Designing a minibinder for a DUF3168 domain-containing protein

A tryptophan sits in a loop of the target, a DUF3168 domain-containing protein from Pseudomonadota, beside strands rich in charged side chains. The binder is a helical miniprotein of 64 residues. All structures and binding outcomes here are computed, not measured.

Target sequence: MTSAALELQKALLARLKADNSLEKLVSGRIYDRVPPKAEFPYVTLGSSNIYDWSTATERGSEHLFTLNIWNRASGRKSVFEIMNVIEQLLMPRQLALNGHRLINLDLQYSQARAEDNRDGYLGMLRYRAVTEEIPA

Starting binder: DEERVLAQLAEVMRYAARVLSELSDETLREIIRAIIELVRSGEIADDRKSIGRAFDRLIARARQ

Co-folded model of the target and the binder:
Amino acid sequence: MTSAALELQKALLARLKADNSLEKLVSGRIYDRVPPKAEFPYVTLGSSNIYDWSTATERGSEHLFTLNIWNRASGRKSVFEIMNVIEQLLMPRQLALNGHRLINLDLQYSQARAEDNRDGYLGMLRYRAVTEEIPA
Amino acid sequence: DEERVLAQLAEVMRYAARVLSELSDETLREIIRAIIELVRSGEIADDRKSIGRAFDRLIARARQ
């Protein structure tokens, strides 16, 4: 039986990496773990919180996760464009999870701000996903 | 206890604020009533997780 959190992360990265519009914007820079001196722009998986969302008869998980979009300080427009593409990409709520079913996937909020200490611009998308385990 | 079910739904809906803006008031009212009936009939337990899971399922159904 596979971890819901791991399968969601794998499916999310796979979905993002497969999209041609996002590829054009970030040149494939979609990271679980940011490499040293990564070039802008790029997308990373940020913090995640995973909670038990089971009932007496069905096992499930609630996932609260963040996608971070980074560019240089002058790249505000690019960050908003990348954020919009990701939002449209995830809107159909279609992720292939091994051993699990995606029940809901919803953007909770988005925000963006300059990060002067890194000479960068950061966009953040906070998502809520609900998954259900598929019985064998 | 309808009031108890509503209080638990409020907790769940705190994380689903954007979903609330996507659905009509009529649809949300119907979902809430369906959950109340499921609790009253004993089909789901009167606890936060059971009610929250039912809410998530009914929202997914309403989206088609």

Each trial alters the working design, meaning the best binder so far. Changes always refer to the binder, and target residues are marked as such.

1. Might the R48W/S50A variant be expected to bind the target more poorly? Result: Yes, poorer binding is expected. In binder helix 4, R48 only grazes target W53, and S50 has no stable partner. The variant cannot be placed reliably on the target, and these sparse contacts do not explain why.

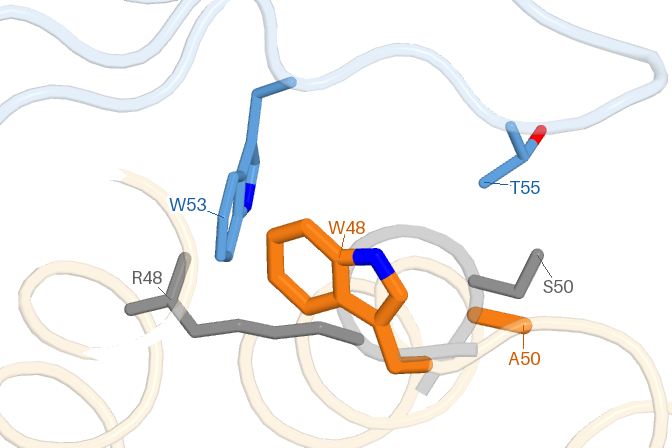
R48W/S50A near target W53 and T55, with old side chains gray, new ones orange and target residues blue. These views use one predicted model apiece and draw its polar contacts as dashes; the discussion ignores those that don't recur across predictions.

2. Should D56L be prioritized when choosing binders to make? Result: No; predicted binding falls. D56, in helix 4, forms a salt bridge with target R128, hydrogen-bonds to target W53 and N104, and rests against target V130. Leucine yields no dependable bound model, probably because its side chain can supply neither charge nor hydrogen bonds.

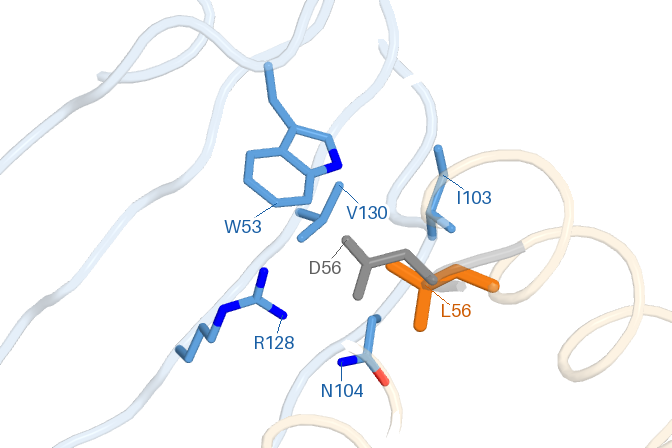
D56L among target W53, N104, R128 and V130.

3. In what direction, if any, would R53I/R57K move binding? Result: Upward, by prediction, and both helix 4 changes enter the working design. Binder R53 bridges to target E58 and E132 and hydrogen-bonds to the backbone of target W53. Isoleucine gives up those bonds but still lies against target W53 and T55, while K57 retains R57's bridges to both acids. A compact hydrophobic group may suit this loop, with one nearby cation sufficing, though neither change is tested alone.

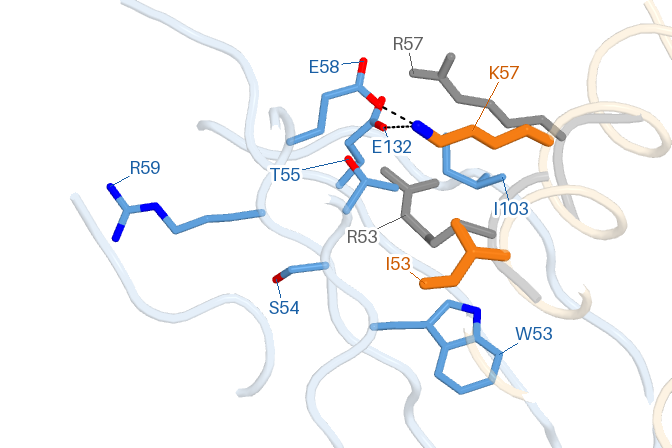
R53I/R57K beside target W53, T55, E58 and E132.

4. True or false: with K49S, the binder is predicted to bind less well than the working design. Result: False; it should bind about as well, and K49 stays. Serine at this helix 4 position loses the salt bridge to target D52, but keeps touching target W53 and hydrogen-bonds to the backbone of target S54. Gains and losses, here and elsewhere, may cancel.

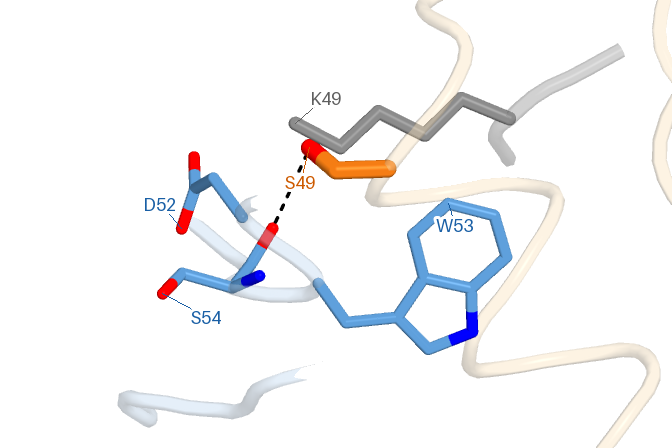
K49S beside target D52, W53 and S54.

5. How would D56M/R63N alter engagement with the target? Result: It greatly weakens predicted engagement, leaving no trustworthy bound arrangement. R63, in helix 4, bridges to target D106, hydrogen-bonds to target N104 and leans on target R93 despite their shared charge. Removing the charges of both D56 and R63 plausibly costs two anchors, in unknown proportions.

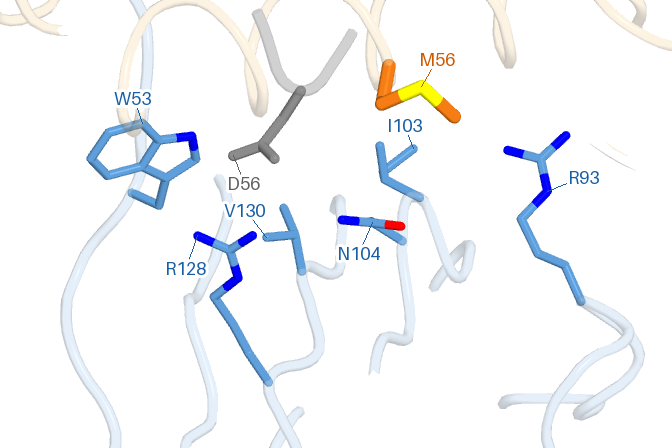
D56M among target W53, N104 and R128.

6. Is binding diminished in the R18F/K49M variant? Result: No, predicted binding is about the same, and the working design stands. In helix 2, F18 loses arginine's bridge to target E87 but contacts target L107 and Q108. M49 loses the bridge to target D52 while staying against target W53. Nonpolar contact may make up for the missing charge pairs.

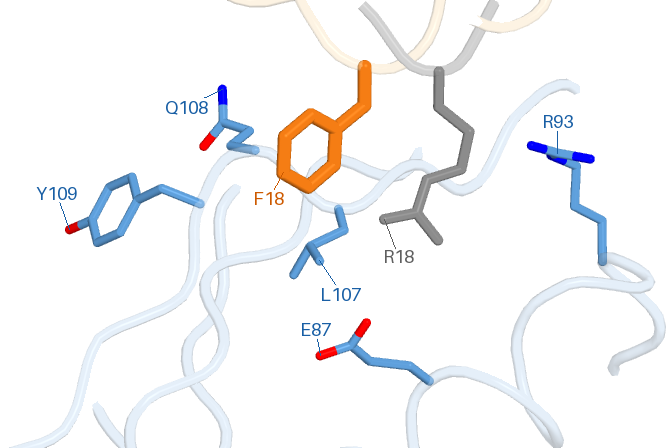
R18F near target E87, L107 and Q108.

7. Might the A16Q variant be expected to bind more poorly? Result: No; it is expected to bind better, and Q16 is carried forward. Alanine in this binder loop makes no lasting contact, whereas the longer glutamine hydrogen-bonds to target R128. That bond likely accounts for the gain, even though binder Y15 loses its contact with the same arginine in this model.

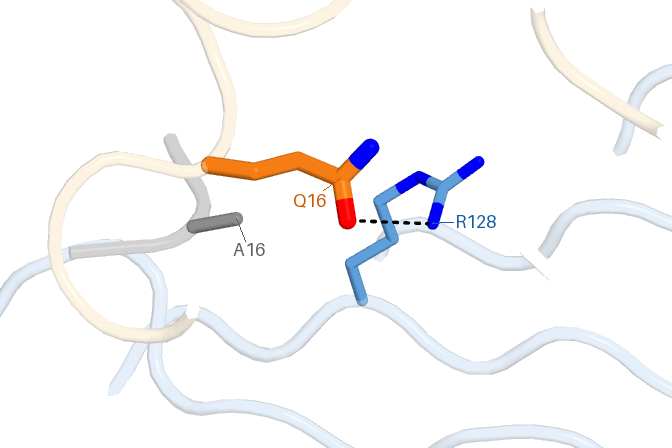
A16Q beside target R128.

8. Should L20V/I59V be prioritized for making? Result: Yes; predicted binding rises greatly, and both valines join the working design. Position 20, in helix 2, has no persistent target contact before or after, and position 59, in helix 4, only brushes target N104 either way. The contacts do not explain the gain. Smaller side chains might let the helices settle differently, but that is conjecture.

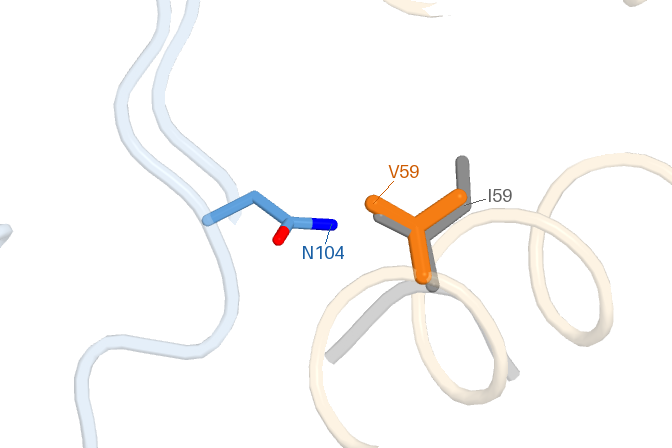
I59V near target N104.

9. In what direction, if any, would K49S/D56L move binding? Result: Sharply downward in the prediction, with no reliable placement. The pair removes the charges that bridge to target D52 and R128. On earlier designs K49S alone is neutral and D56L alone is harmful, so losing the aspartate is the likelier cause.

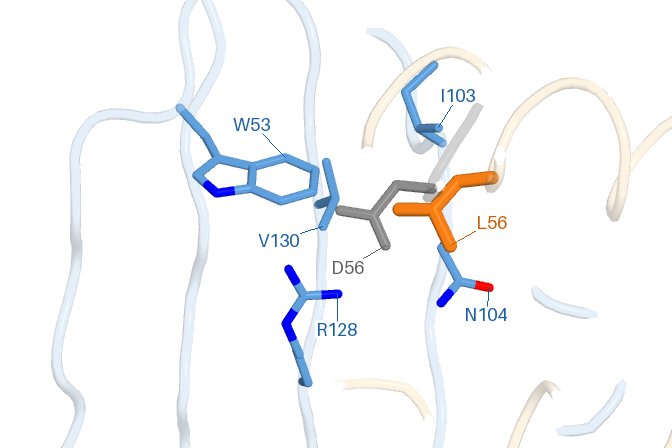
D56L with target W53, N104 and R128.

10. True or false: with K57A/R63G, the binder no longer binds as well as the working design. Result: True; it is predicted to bind far less well, and its position becomes uncertain. Alanine cannot replace K57's bridges to target E58 and E132, nor glycine R63's bonds to target N104 and D106. Glycine may also loosen the helix.

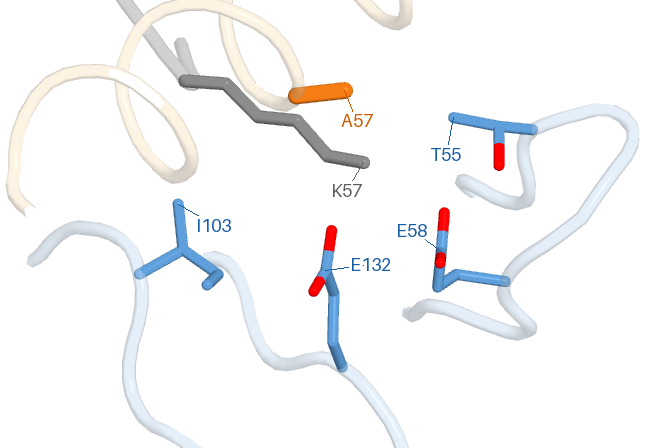
K57A near target T55, E58 and E132.

11. How would K49D/R63K alter engagement? Result: Computed engagement is much weaker, and no convincing complex emerges. D49 puts an acid where lysine pairs with target D52, inviting repulsion. K63 keeps its charge but lacks arginine's broad hydrogen-bonding group, which may be needed to span target N104 and D106. Either change could be responsible.

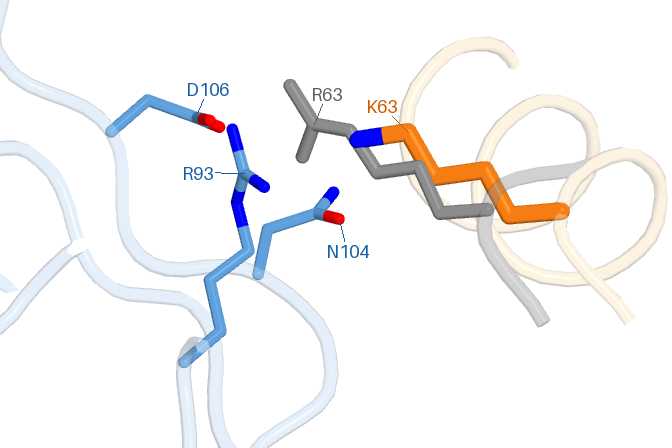
R63K beside target R93, N104 and D106.

12. Is binding diminished in the R48Y variant? Result: No, modelled binding is essentially unchanged, and R48 stays. Arginine here holds no steady contact in the working design, and tyrosine merely skims target W53. The added ring seems too peripheral to contribute.

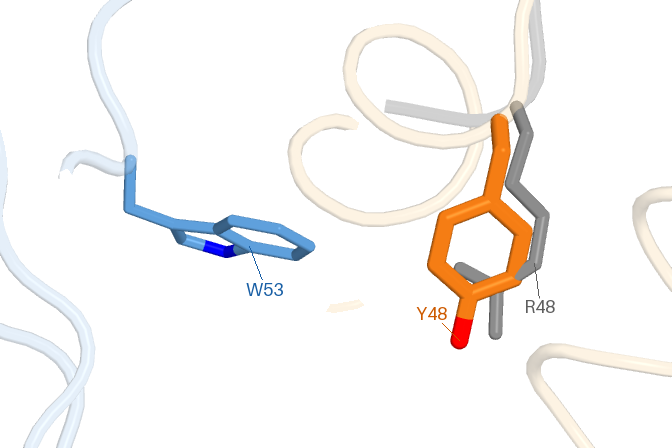
R48Y near target W53.

13. Might Y15R/I53R be expected to bind more poorly? Result: Yes, poorer binding is expected. In helix 1, Y15 lies against target R128 in the working design, whereas R15 bridges to target E62. Binder R53 regains its bonds to target E58, E132 and the W53 backbone, but lacks isoleucine's packing against that tryptophan. Lost packing may outweigh the added salt bridges, in keeping with trial 3, though neither trial isolates position 53.

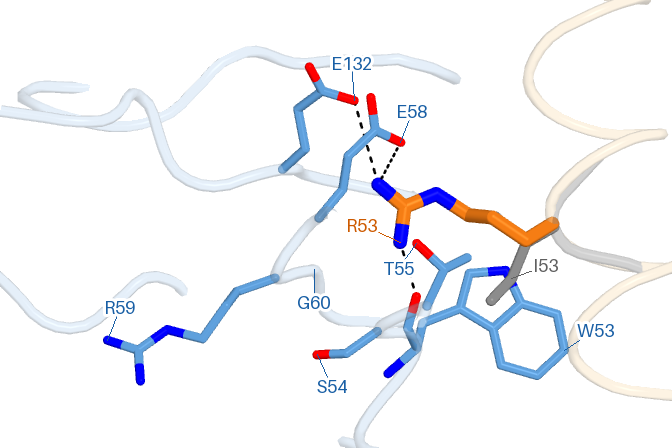
I53R among target W53, T55, E58 and E132.

14. Should R63I be prioritized for making? Result: No; predicted binding falls steeply. Isoleucine still touches target R93 and removes the pairing of like charges there, but it forfeits the hydrogen bond to target N104 and the bridge to target D106. This single change suggests that those polar bonds are worth much more than relief from repulsion.

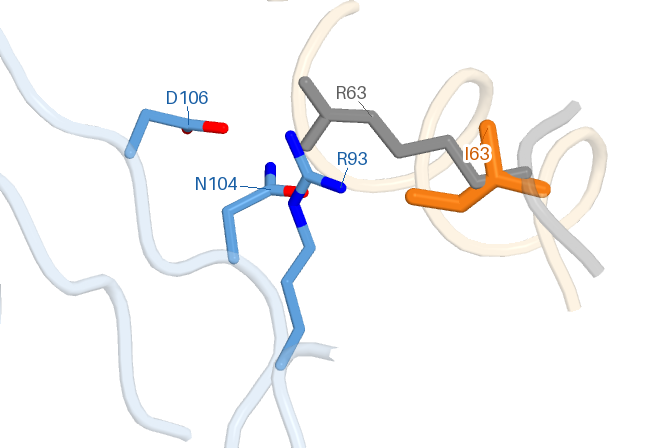
R63I beside target R93, N104 and D106.

15. In what direction, if any, would Q16W/V19L move binding? Result: Far downward, as modelled. Q16's hydrogen bond to target R128 disappears, as does the contact between V19, in helix 2, and target D106. Neither larger replacement finds a stable partner, so the extra bulk may fit poorly at one or both positions.

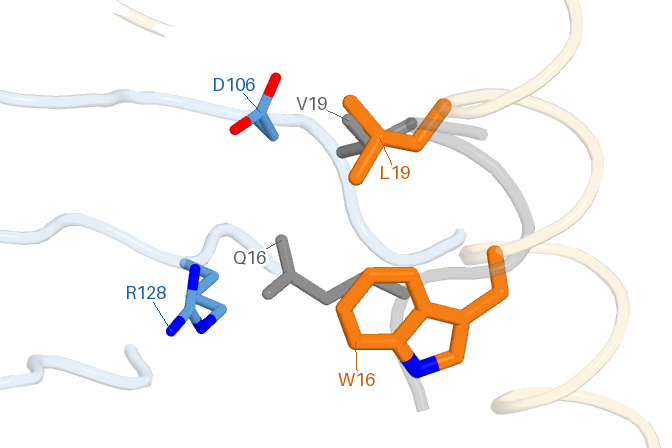
Q16W/V19L near target D106 and R128.

16. True or false: with K49Y/I53L, the binder no longer matches the working design. Result: True, it is predicted to bind less well. Y49 hydrogen-bonds to target D52 and the target S54 backbone and touches target W53, but loses the salt bridge. L53 contacts target W53 and T55, just as isoleucine does. Trials 4 and 6 tolerate losing that bridge, so the contacts leave this decline unexplained; side-chain shape may matter.

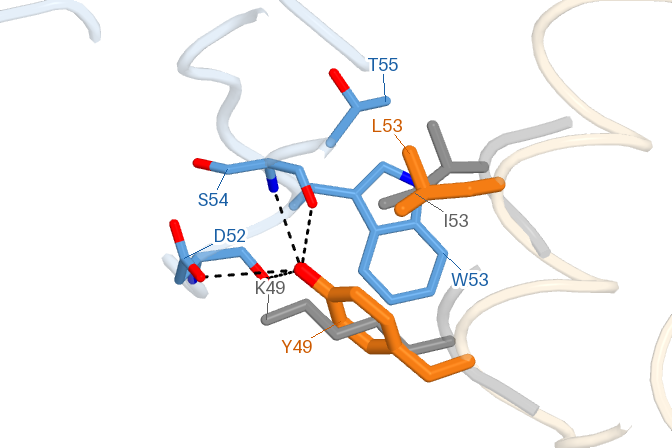
K49Y/I53L along target D52, W53, S54 and T55.

17. How would Y15N/Q16D alter engagement? Result: It is expected to weaken engagement greatly. D16 turns the hydrogen bond with target R128 into a salt bridge, but N15 loses tyrosine's contact with that arginine, and binder R18 loses its bridge to target E87. The new charge pair apparently cannot offset the wider disruption.

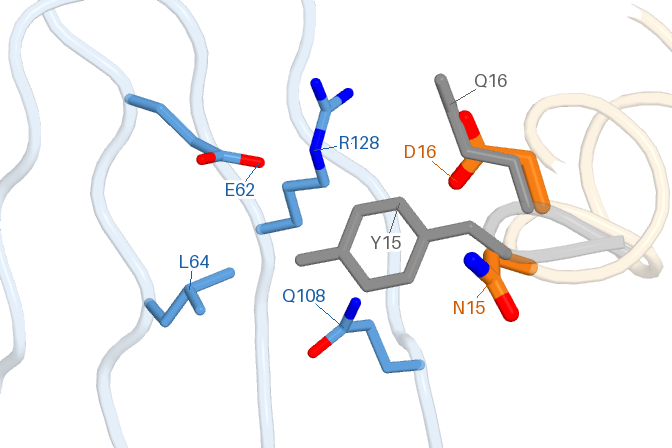
Y15N/Q16D near target E62, L64, Q108 and R128.

18. Is binding diminished in the D56T variant? Result: Yes, predicted binding is greatly diminished, and the binder has no well-defined position. Threonine is polar, but being uncharged it cannot reproduce aspartate's bridge to target R128, and it may miss the hydrogen bond to target W53. Together with the leucine and methionine variants, this points to a need for aspartate's charge and geometry.

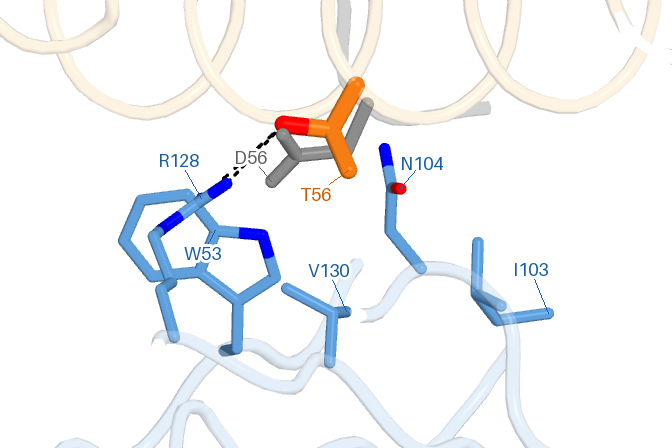
D56T among target W53, N104 and R128.

19. Might R63Q be expected to bind more poorly? Result: Yes, much poorer binding is expected. Glutamine makes only glancing contact with target R93 and keeps neither bond to target N104 or D106. As with isoleucine, the likely deficit is arginine's combination of reach, charge and hydrogen bonding.

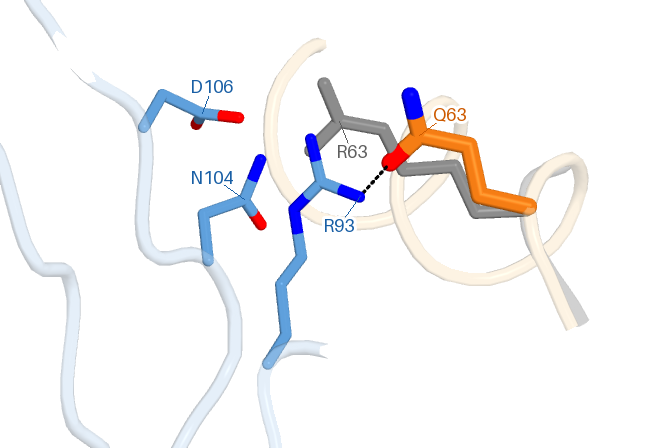
R63Q beside target R93, N104 and D106.

The best design overall comes from trial 8 and carries A16Q/L20V/R53I/R57K/I59V. It is predicted to bind far better than the start, and its interface is modelled with confidence.

Final binder: DEERVLAQLAEVMRYQARVVSELSDETLREIIRAIIELVRSGEIADDRKSIGIAFDKLVARARQ

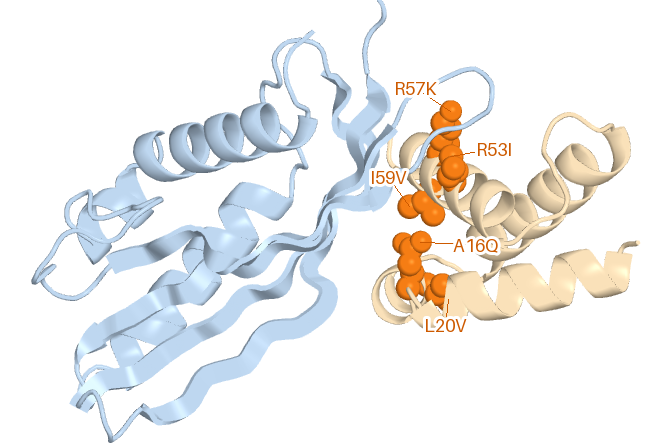
The final complex, with the target pale blue, the binder pale orange and side chains that differ from the start as orange spheres.

The predictions favor two charged anchors on binder helix 4: aspartate at 56, facing target R128, W53 and N104, and arginine at 63, reaching target N104 and D106. Every variant replacing either fares worse. They also favor glutamine over alanine at 16, where it hydrogen-bonds to target R128.

Paired changes lend less certain support to isoleucine at 53 against target W53 and T55, lysine at 57 beside target E58 and E132, tyrosine at 15 and valine at 19. Valines at 20 and 59 are favored together despite scant target contact. Binder positions 18, 48 and 49 tolerate some substitutions, without predicted gain.

The predictions argue against neutralizing either anchor, enlarging 16 and 19 together, or assuming that a new salt bridge will repay the packing it displaces.